A nanobody against the FAD-binding domain of UDP-N-acetylenolpyruvoylglucosamine reductase

The starting design is a 113-residue nanobody that lies, mainly through its CDR2 region, across a strand and a neighboring helix of its target, the FAD-binding PCMH-type domain of UDP-N-acetylenolpyruvoylglucosamine reductase from Anaeromyxobacter sp. Every structure here is modeled, so each effect on binding is a prediction rather than a measurement.

Target sequence: RVGGPADLLCRPADGDALSALLRAVRELGVPLSVLGGGANTLVADAGVRGVVLRLPQEFPGESTDGGTLVLSAGAPISRLPARAHAHGLVGMEFLGGIPGTLGGAAAMNAGTRLGEMKDVVTRLELATPDGTGFVPASALGYAYRTCRLPPGAVIARVEVRLHAG

Starting nanobody: DVQLQASGGGSVQAGGSLRLSCVASQNLSDGTLMGWYRQVPGSQRERVALIKKKVTMYAGSVEGRFTISRDNAKNSIYLQMNNLKPEDSAVYYCRADYRRPYWGQGTQVTVSS

Predicted structure:
Amino acid sequence: RVGGPADLLCRPADGDALSALLRAVRELGVPLSVLGGGANTLVADAGVRGVVLRLPQEFPGESTDGGTLVLSAGAPISRLPARAHAHGLVGMEFLGGIPGTLGGAAAMNAGTRLGEMKDVVTRLELATPDGTGFVPASALGYAYRTCRLPPGAVIARVEVRLHAG
Amino acid sequence: DVQLQASGGGSVQAGGSLRLSCVASQNLSDGTLMGWYRQVPGSQRERVALIKKKVTMYAGSVEGRFTISRDNAKNSIYLQMNNLKPEDSAVYYCRADYRRPYWGQGTQVTVSS
Repeated sequence: RVGGPADLLCRPADGDALSALLRAVRELGVPLSVLGGGANTLVADAGVRGVVLRLPQEFPGESTDGGTLVLSAGAPISRLPARAHAHGLVGMEFLGGIPGTLGGAAAMNAGTRLGEMKDVVTRLELATPDGTGFVPASALGYAYRTCRLPPGAVIARVEVRLHAG
Repeated sequence: DVQLQASGGGSVQAGGSLRLSCVASQNLSDGTLMGWYRQVPGSQRERVALIKKKVTMYAGSVEGRFTISRDNAKNSIYLQMNNLKPEDSAVYYCRADYRRPYWGQGTQVTVSS
């Protein structure tokens, strides 16, 4: 369990709060970890207390436009097919049985024999102390069970392209 | 120099509530990192809650029970403490990081079972 009886917990409500949190953590000089993964953050020294970030399962700015869906990185993987179906979309069923959050899955290119995250991810919204912005999946260097996140970045939202079903 | 005056401590039964106040001697912007720490005799001070602009952070042991807030017009921060437990008993200190750390003198909170 990330952050066990850790020093501080934080649950930013939106992307502005997330960026402000990242600035505050940088000023504190303490390690940051994200529950469920989806970040490229500092590694804690032994005995150094840090901040555990829990992203909401639904994040302001989630949207759909045709076959494109933008979801919170904190969304549980187990709920993603149902979330897509609520918008009339299919294409995330390959994640069946995978635990964790959407952000962790996107960072690790999670997958099964039926597919992997790079097959559906089109953009990631990355948060840093300086703000948020979307980057295309083509810039992230997806490979087997990995992608390249810039240092200090936290995945805030994930954009996927799915199909009507 | 910044002076911080903490108040609002006292004795309360388990399950009760208290509200701590900390008043700064000068106007500190909401960009100033401020917060509440607590200390039991013989132990180091531990972080309880921090605030900077819209960001709040809480120790896991108090998350969901305590709420930190700021009123810039009154140069104050507050700690609303609900559902208090005997293990919350401590001296509570406010702190501001305004070019350097400044500490208030503390206010005693005692929670009886």

Numbering runs sequentially along each chain, not by an antibody scheme. Binder M57 sits among target L8, C10, L21, L28 and V51, a hydrophobic patch where strands meet the helix. Around it, binder V55 rests on target A20 and L21, binder L50 on target L8 and L28, binder R47 on target L8, and binder L33, from CDR1, on target L28. Binder Y58 and target L9 share a hydrogen bond between their backbones. Salt bridges join binder K52 to target E27 and binder E63 to target R11. This is the initial working design, the one that candidates are built on and compared with until another replaces it.

The first candidate changes K to R at position 52 and is predicted to bind worse. The lysine pairs with target E27, whereas the arginine variant cannot be placed reliably. Both are positive, so charge alone seems insufficient here.

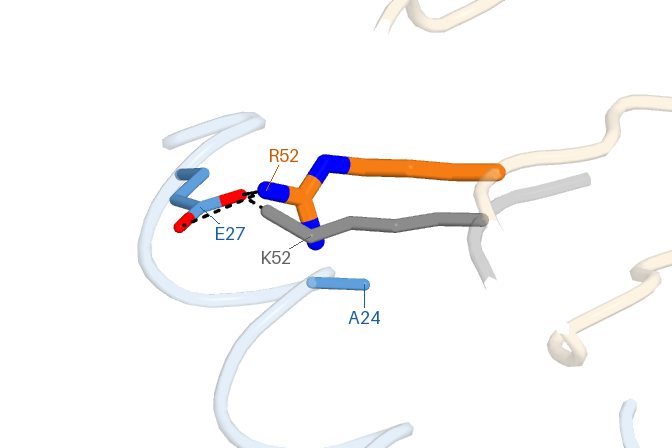
K to R at position 52 beside target A24 and E27, with the old side chain gray, the new one orange and target residues blue. The close-ups each come from a single predicted structure, whose polar contacts are dashed; a bond that most other predictions lack is treated as absent in the text.

With Y to F at position 58, the candidate scores about level with the working design, which stays. The backbone hydrogen bond to target L9 persists, and the tyrosine hydroxyl appears to add little.

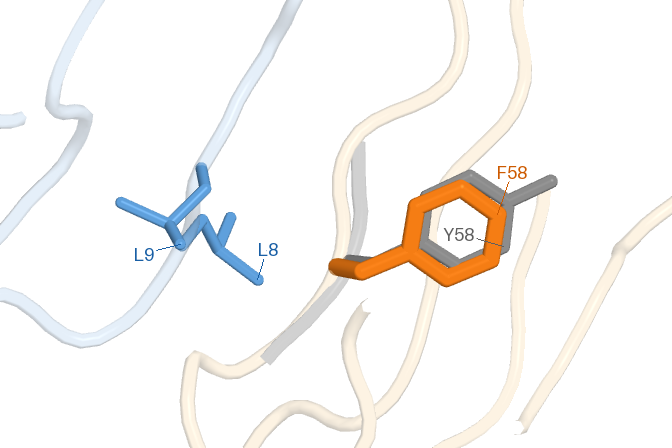
Y to F at position 58, near target L8 and L9.

Combining V to L at position 55, T to S at 56 and A to S at 59 scores far below the working design. Valine fits against target A20 and L21, while binder T56 only grazes target C10, and binder A59 target D7 and L8. Leucine may crowd the helix, but without a dependable model the cause stays open.

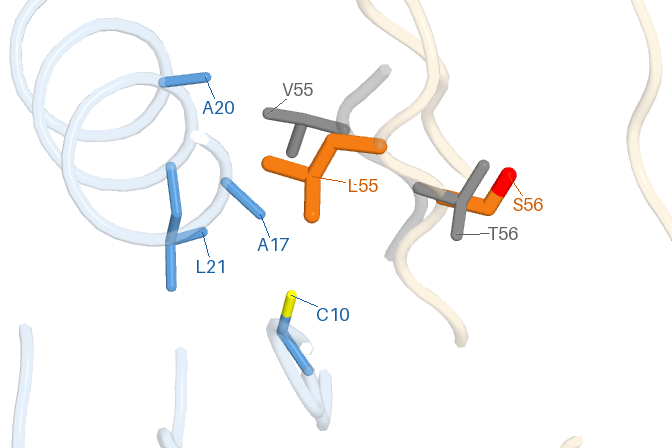
V to L at 55 and T to S at 56, with target C10, A17, A20 and L21.

A candidate with L to Y at position 50 is predicted to bind much worse. Leucine lies against target L8 and L28, and tyrosine yields no convincing complex. Its long, rigid side chain probably exceeds the available space.

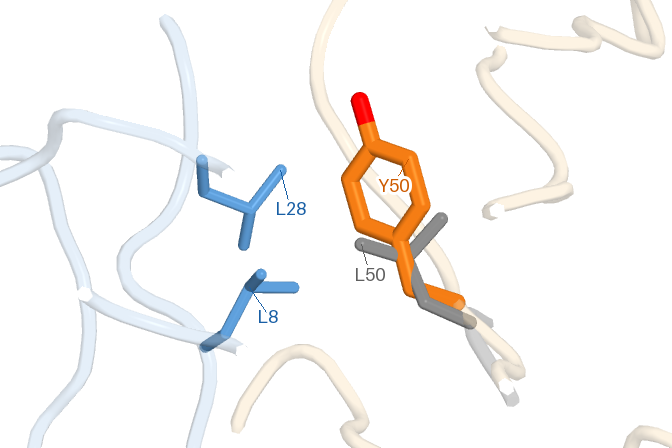
L to Y at position 50, with target L8 and L28.

Next come L to N at position 50, K to R at 52 and V to I at 55, which together score far below the working design. The new contacts are uncertain. Arginine is already unfavorable alone, and a polar asparagine facing target L8 and L28 could add to the cost, as could extra bulk at 55.

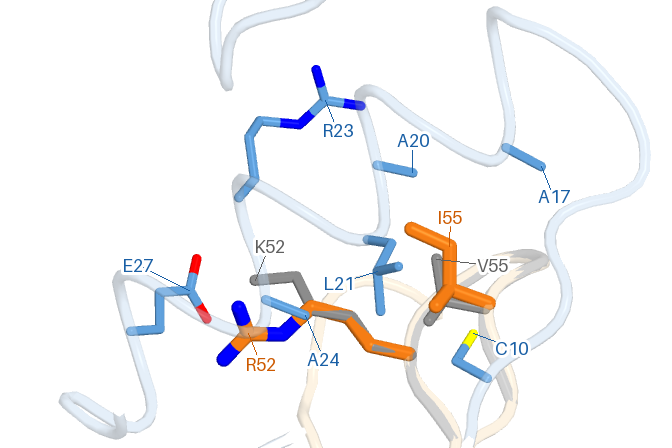
V to I at 55 and K to R at 52, overlaid on the earlier pose near target A20, L21, A24 and E27.

Pairing L to I at position 33 with V to E at 55 makes predicted binding much worse and leaves the nanobody's placement unclear. Both original residues meet nonpolar parts of the target helix. Burying a charged glutamate against target A20 and L21 is a plausible penalty, though neither substitution is tested alone.

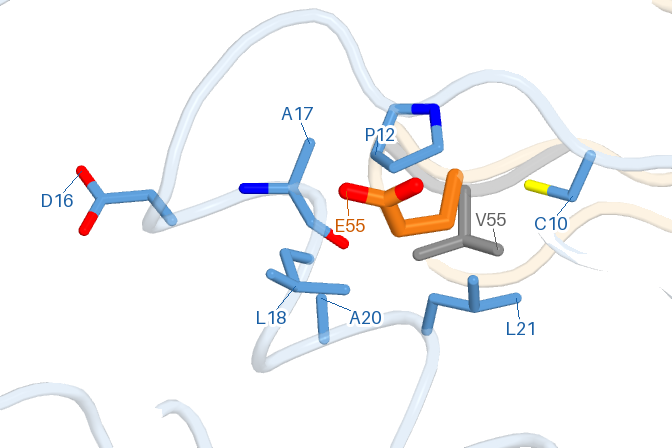
V to E at 55, overlaid on the earlier pose near target A17, A20 and L21.

The candidate with L to E at position 33, L to Y at 50 and T to S at 56 scores far below the working design. Both leucines contact target L28, and no trustworthy arrangement emerges for the variant. Since tyrosine at 50 causes a large drop by itself, this says little about the other two substitutions.

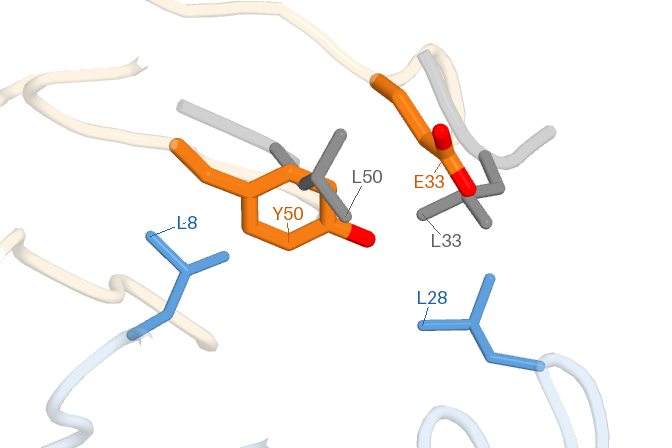
L to Y at 50 and L to E at 33, with target L8 and L28.

Changing K to H at position 52 gives a candidate predicted to bind worse. Histidine touches target A24 and replaces the salt bridge to target E27 with a hydrogen bond. The nanobody shifts and its K53 takes over the salt bridge, but binder L50 loses target L28 and binder M57 loses target L21. The new polar contacts apparently do not make up for what is lost.

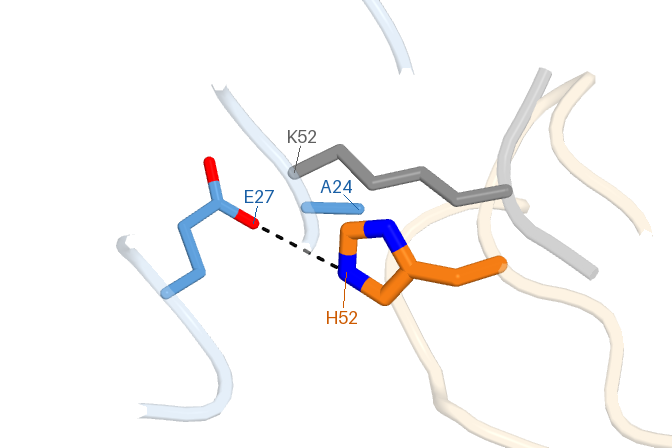
K to H at position 52, with target A24 and E27.

Together, T to D at position 56, Y to L at 58 and A to P at 59 score far below the working design. No reliable complex results. Proline might distort the backbone beside the hydrogen bond to target L9, or aspartate might be poorly accommodated near target C10, but the effects cannot be separated.

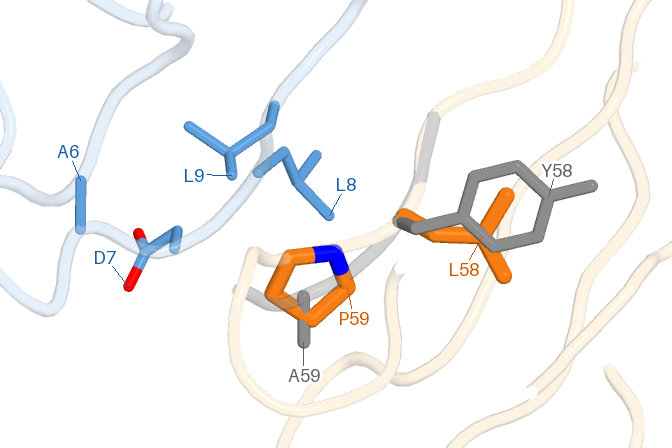
Y to L at 58 and A to P at 59, overlaid on the earlier pose near target D7, L8 and L9.

With Y to G at position 58 and A to G at 59, predicted binding is much worse. The model no longer settles on a clear binding position. Adjacent glycines are very flexible and may loosen the segment that pairs with target L9.

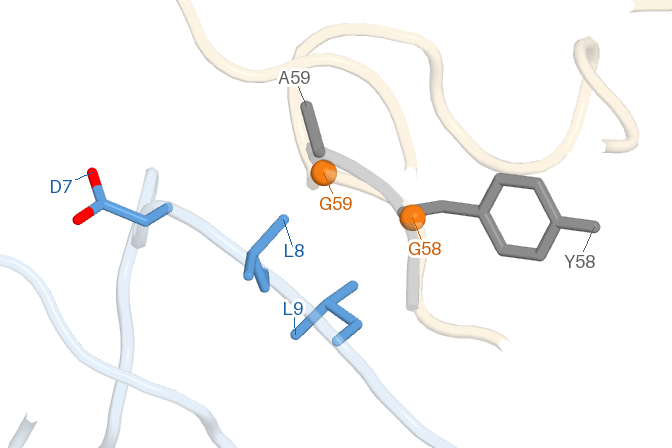
Y to G at 58 and A to G at 59, overlaid on the earlier pose near target D7, L8 and L9.

The single substitution Y to P at position 58 scores far below the working design. Its contacts cannot be read with confidence, but proline lacks a backbone amide hydrogen and restricts backbone angles. Either feature could disrupt the pairing with target L9.

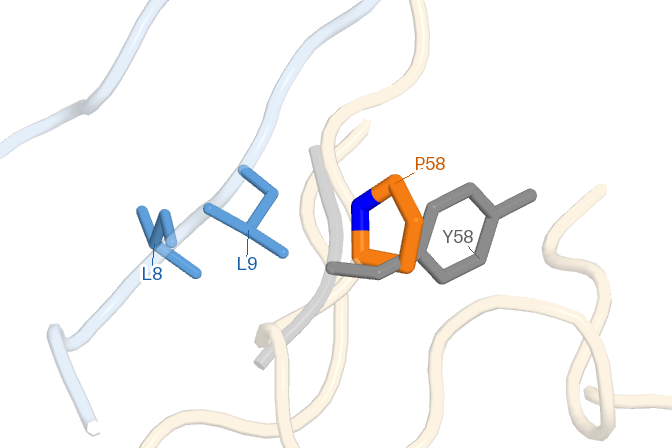
Y to P at 58, overlaid on the earlier pose near target L8 and L9.

A candidate carrying M to L at position 57 is predicted to bind much worse. Methionine reaches both the target's strands and its helix, whereas the leucine variant finds no well-defined fit. Both residues are hydrophobic, so the difference is probably shape: a slender, flexible chain can go where a shorter, branched one cannot.

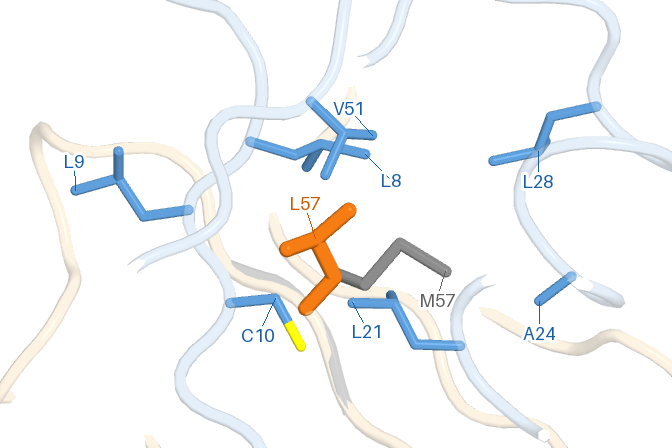
M to L at 57, overlaid on the earlier pose among target L8, C10, L21, L28 and V51.

Joining L to Y at position 50 with A to I at 59 scores far below the working design, and the modeled interface is unreliable. The tyrosine could account for this, and a larger side chain near target D7 and L8 does not rescue it.

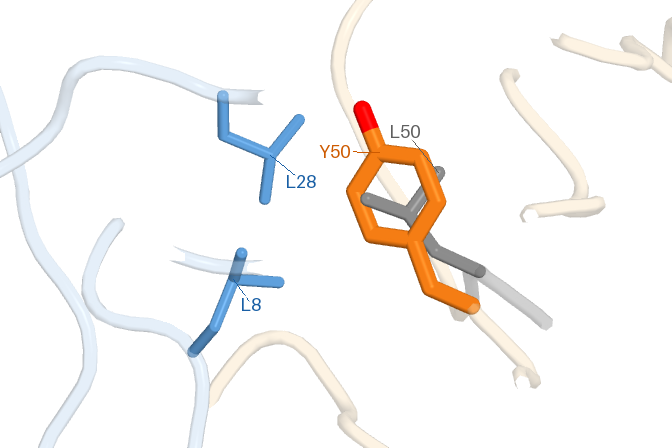
L to Y at position 50, beside target L8 and L28.

With Y to I at position 58, the nanobody is predicted to bind better, and this candidate becomes the working design. The backbone hydrogen bond to target L9 is unchanged, so the contacts do not explain the gain. Isoleucine favors extended backbones and may help hold this segment in shape.

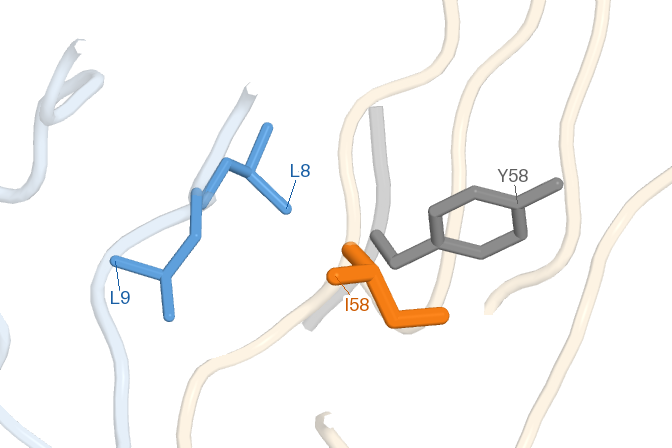
Y to I at position 58, with target L8 and L9.

Adding D to S at position 30 and T to P at 56 scores above the working design, and both substitutions are carried forward with I58. Position 30 has no consistent target contact before or after, and proline, like threonine, only brushes target L9 and C10. Elsewhere, binder K52 gains contact with target R23 and A24, while binder V55 loses target A20 and L21 and binder M57 loses target V51. Proline may stiffen CDR2 in a useful shape, but either substitution could be responsible.

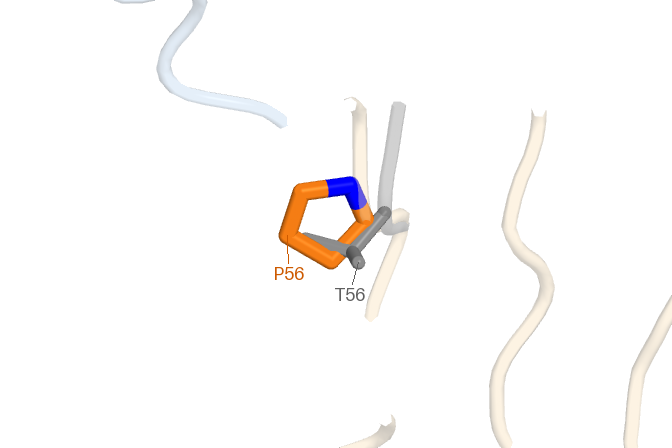
T to P at position 56, with no target residue near enough to draw.

The candidate with K to H at position 53 and A to M at 59 is predicted to bind worse than this working design. Where lysine rests on target A20, histidine lies against target R23 and A24 and hydrogen-bonds to E27. Methionine reaches target A6. Binder K52 trades packing on target R23 for E27 and L28, binder V55 moves from target A17 to A20, and binder L50 loses target L28. These mixed changes give no clear reason for the decline.

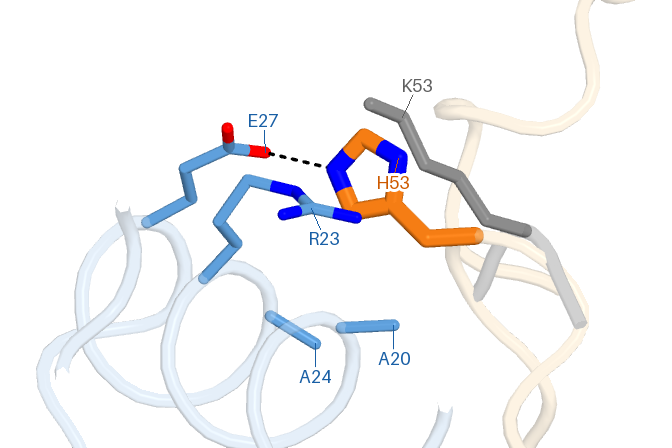
K to H at 53 near target A20, R23, A24 and E27, with the old binder overlaid on the new pose.

Making L to R at position 33 along with P to T at 56 scores far below the working design, with no credible placement on the target. Arginine puts a long, charged side chain where leucine meets the nonpolar target L28, which is likely costly. Removing the proline may also contribute.

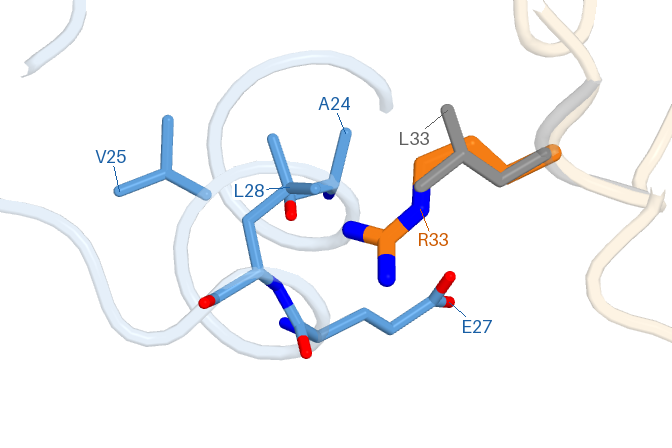
L to R at 33, overlaid on the earlier pose near target A24, E27 and L28.

A candidate combining L to A at position 33, K to H at 53 and I to Y at 58 is predicted to bind better and becomes the working design. Alanine keeps only a faint contact with target L28. Position 53 leaves target A20 to lie along R23, A24 and E27, hydrogen-bonding to E27, and tyrosine retains the backbone bond to target L9. Binder L50, K52 and V55 change partners as they do in the other H53 candidate. Since that one scores below the same working design, histidine's value may depend on its company. A smaller residue at 33 may make room as K52 moves onto target L28, or methionine at 59 may have masked a benefit.

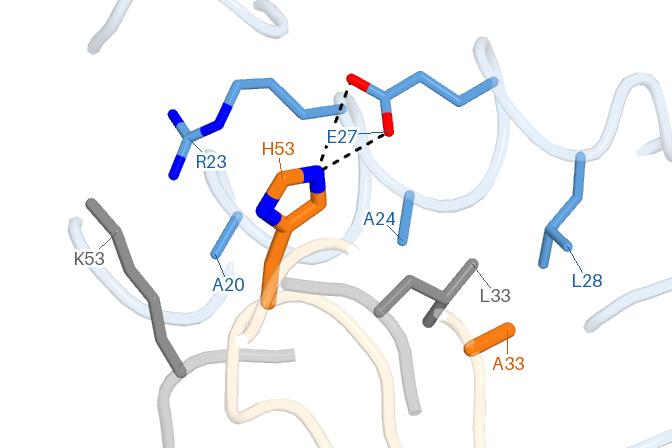
K to H at 53 and L to A at 33, with target A20, R23, A24, E27 and L28.

This is the best design overall, with a confidently modeled interface, and it is predicted to bind far better than the start. It carries D to S at position 30, L to A at 33, K to H at 53 and T to P at 56, with tyrosine restored at 58.

Final nanobody: DVQLQASGGGSVQAGGSLRLSCVASQNLSSGTAMGWYRQVPGSQRERVALIKHKVPMYAGSVEGRFTISRDNAKNSIYLQMNNLKPEDSAVYYCRADYRRPYWGQGTQVTVSS

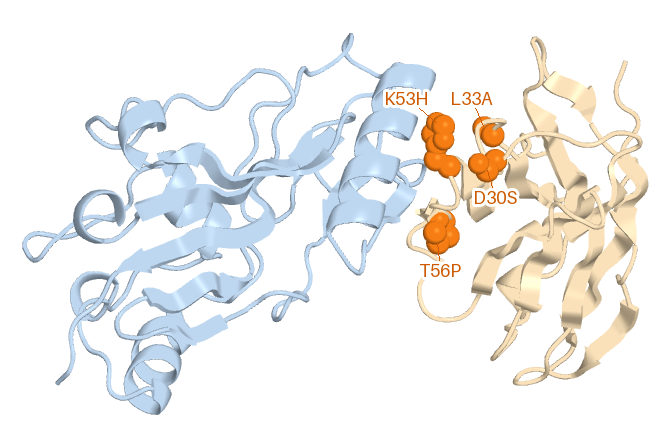
The whole final complex, with the target pale blue, the binder pale orange and side chains that differ from the start as orange spheres.

Against this target, the predictions favor a closely fitted hydrophobic center: flexible methionine at binder position 57 between the target's strands and helix, leucine at 50 against target L8, and compact valine at 55 against target A20 and L21. Position 58 needs a backbone that can pair with target L9, which tyrosine, phenylalanine and isoleucine all provide. At the edges, the favored design has lysine at 52 and histidine at 53 engaging target E27, and it keeps the untested framework contacts of binder R47 with target L8 and binder E63 with target R11. Binder H53 with A33, and P56 with S30, are supported only within the combinations tried. The predictions disfavor leucine at 57, tyrosine at 50, proline at 58, and arginine or histidine at 52. Less certainly, because the substitutions come in groups, they also argue against charge at 33 or 55, extra bulk at 55, and glycines at 58 and 59.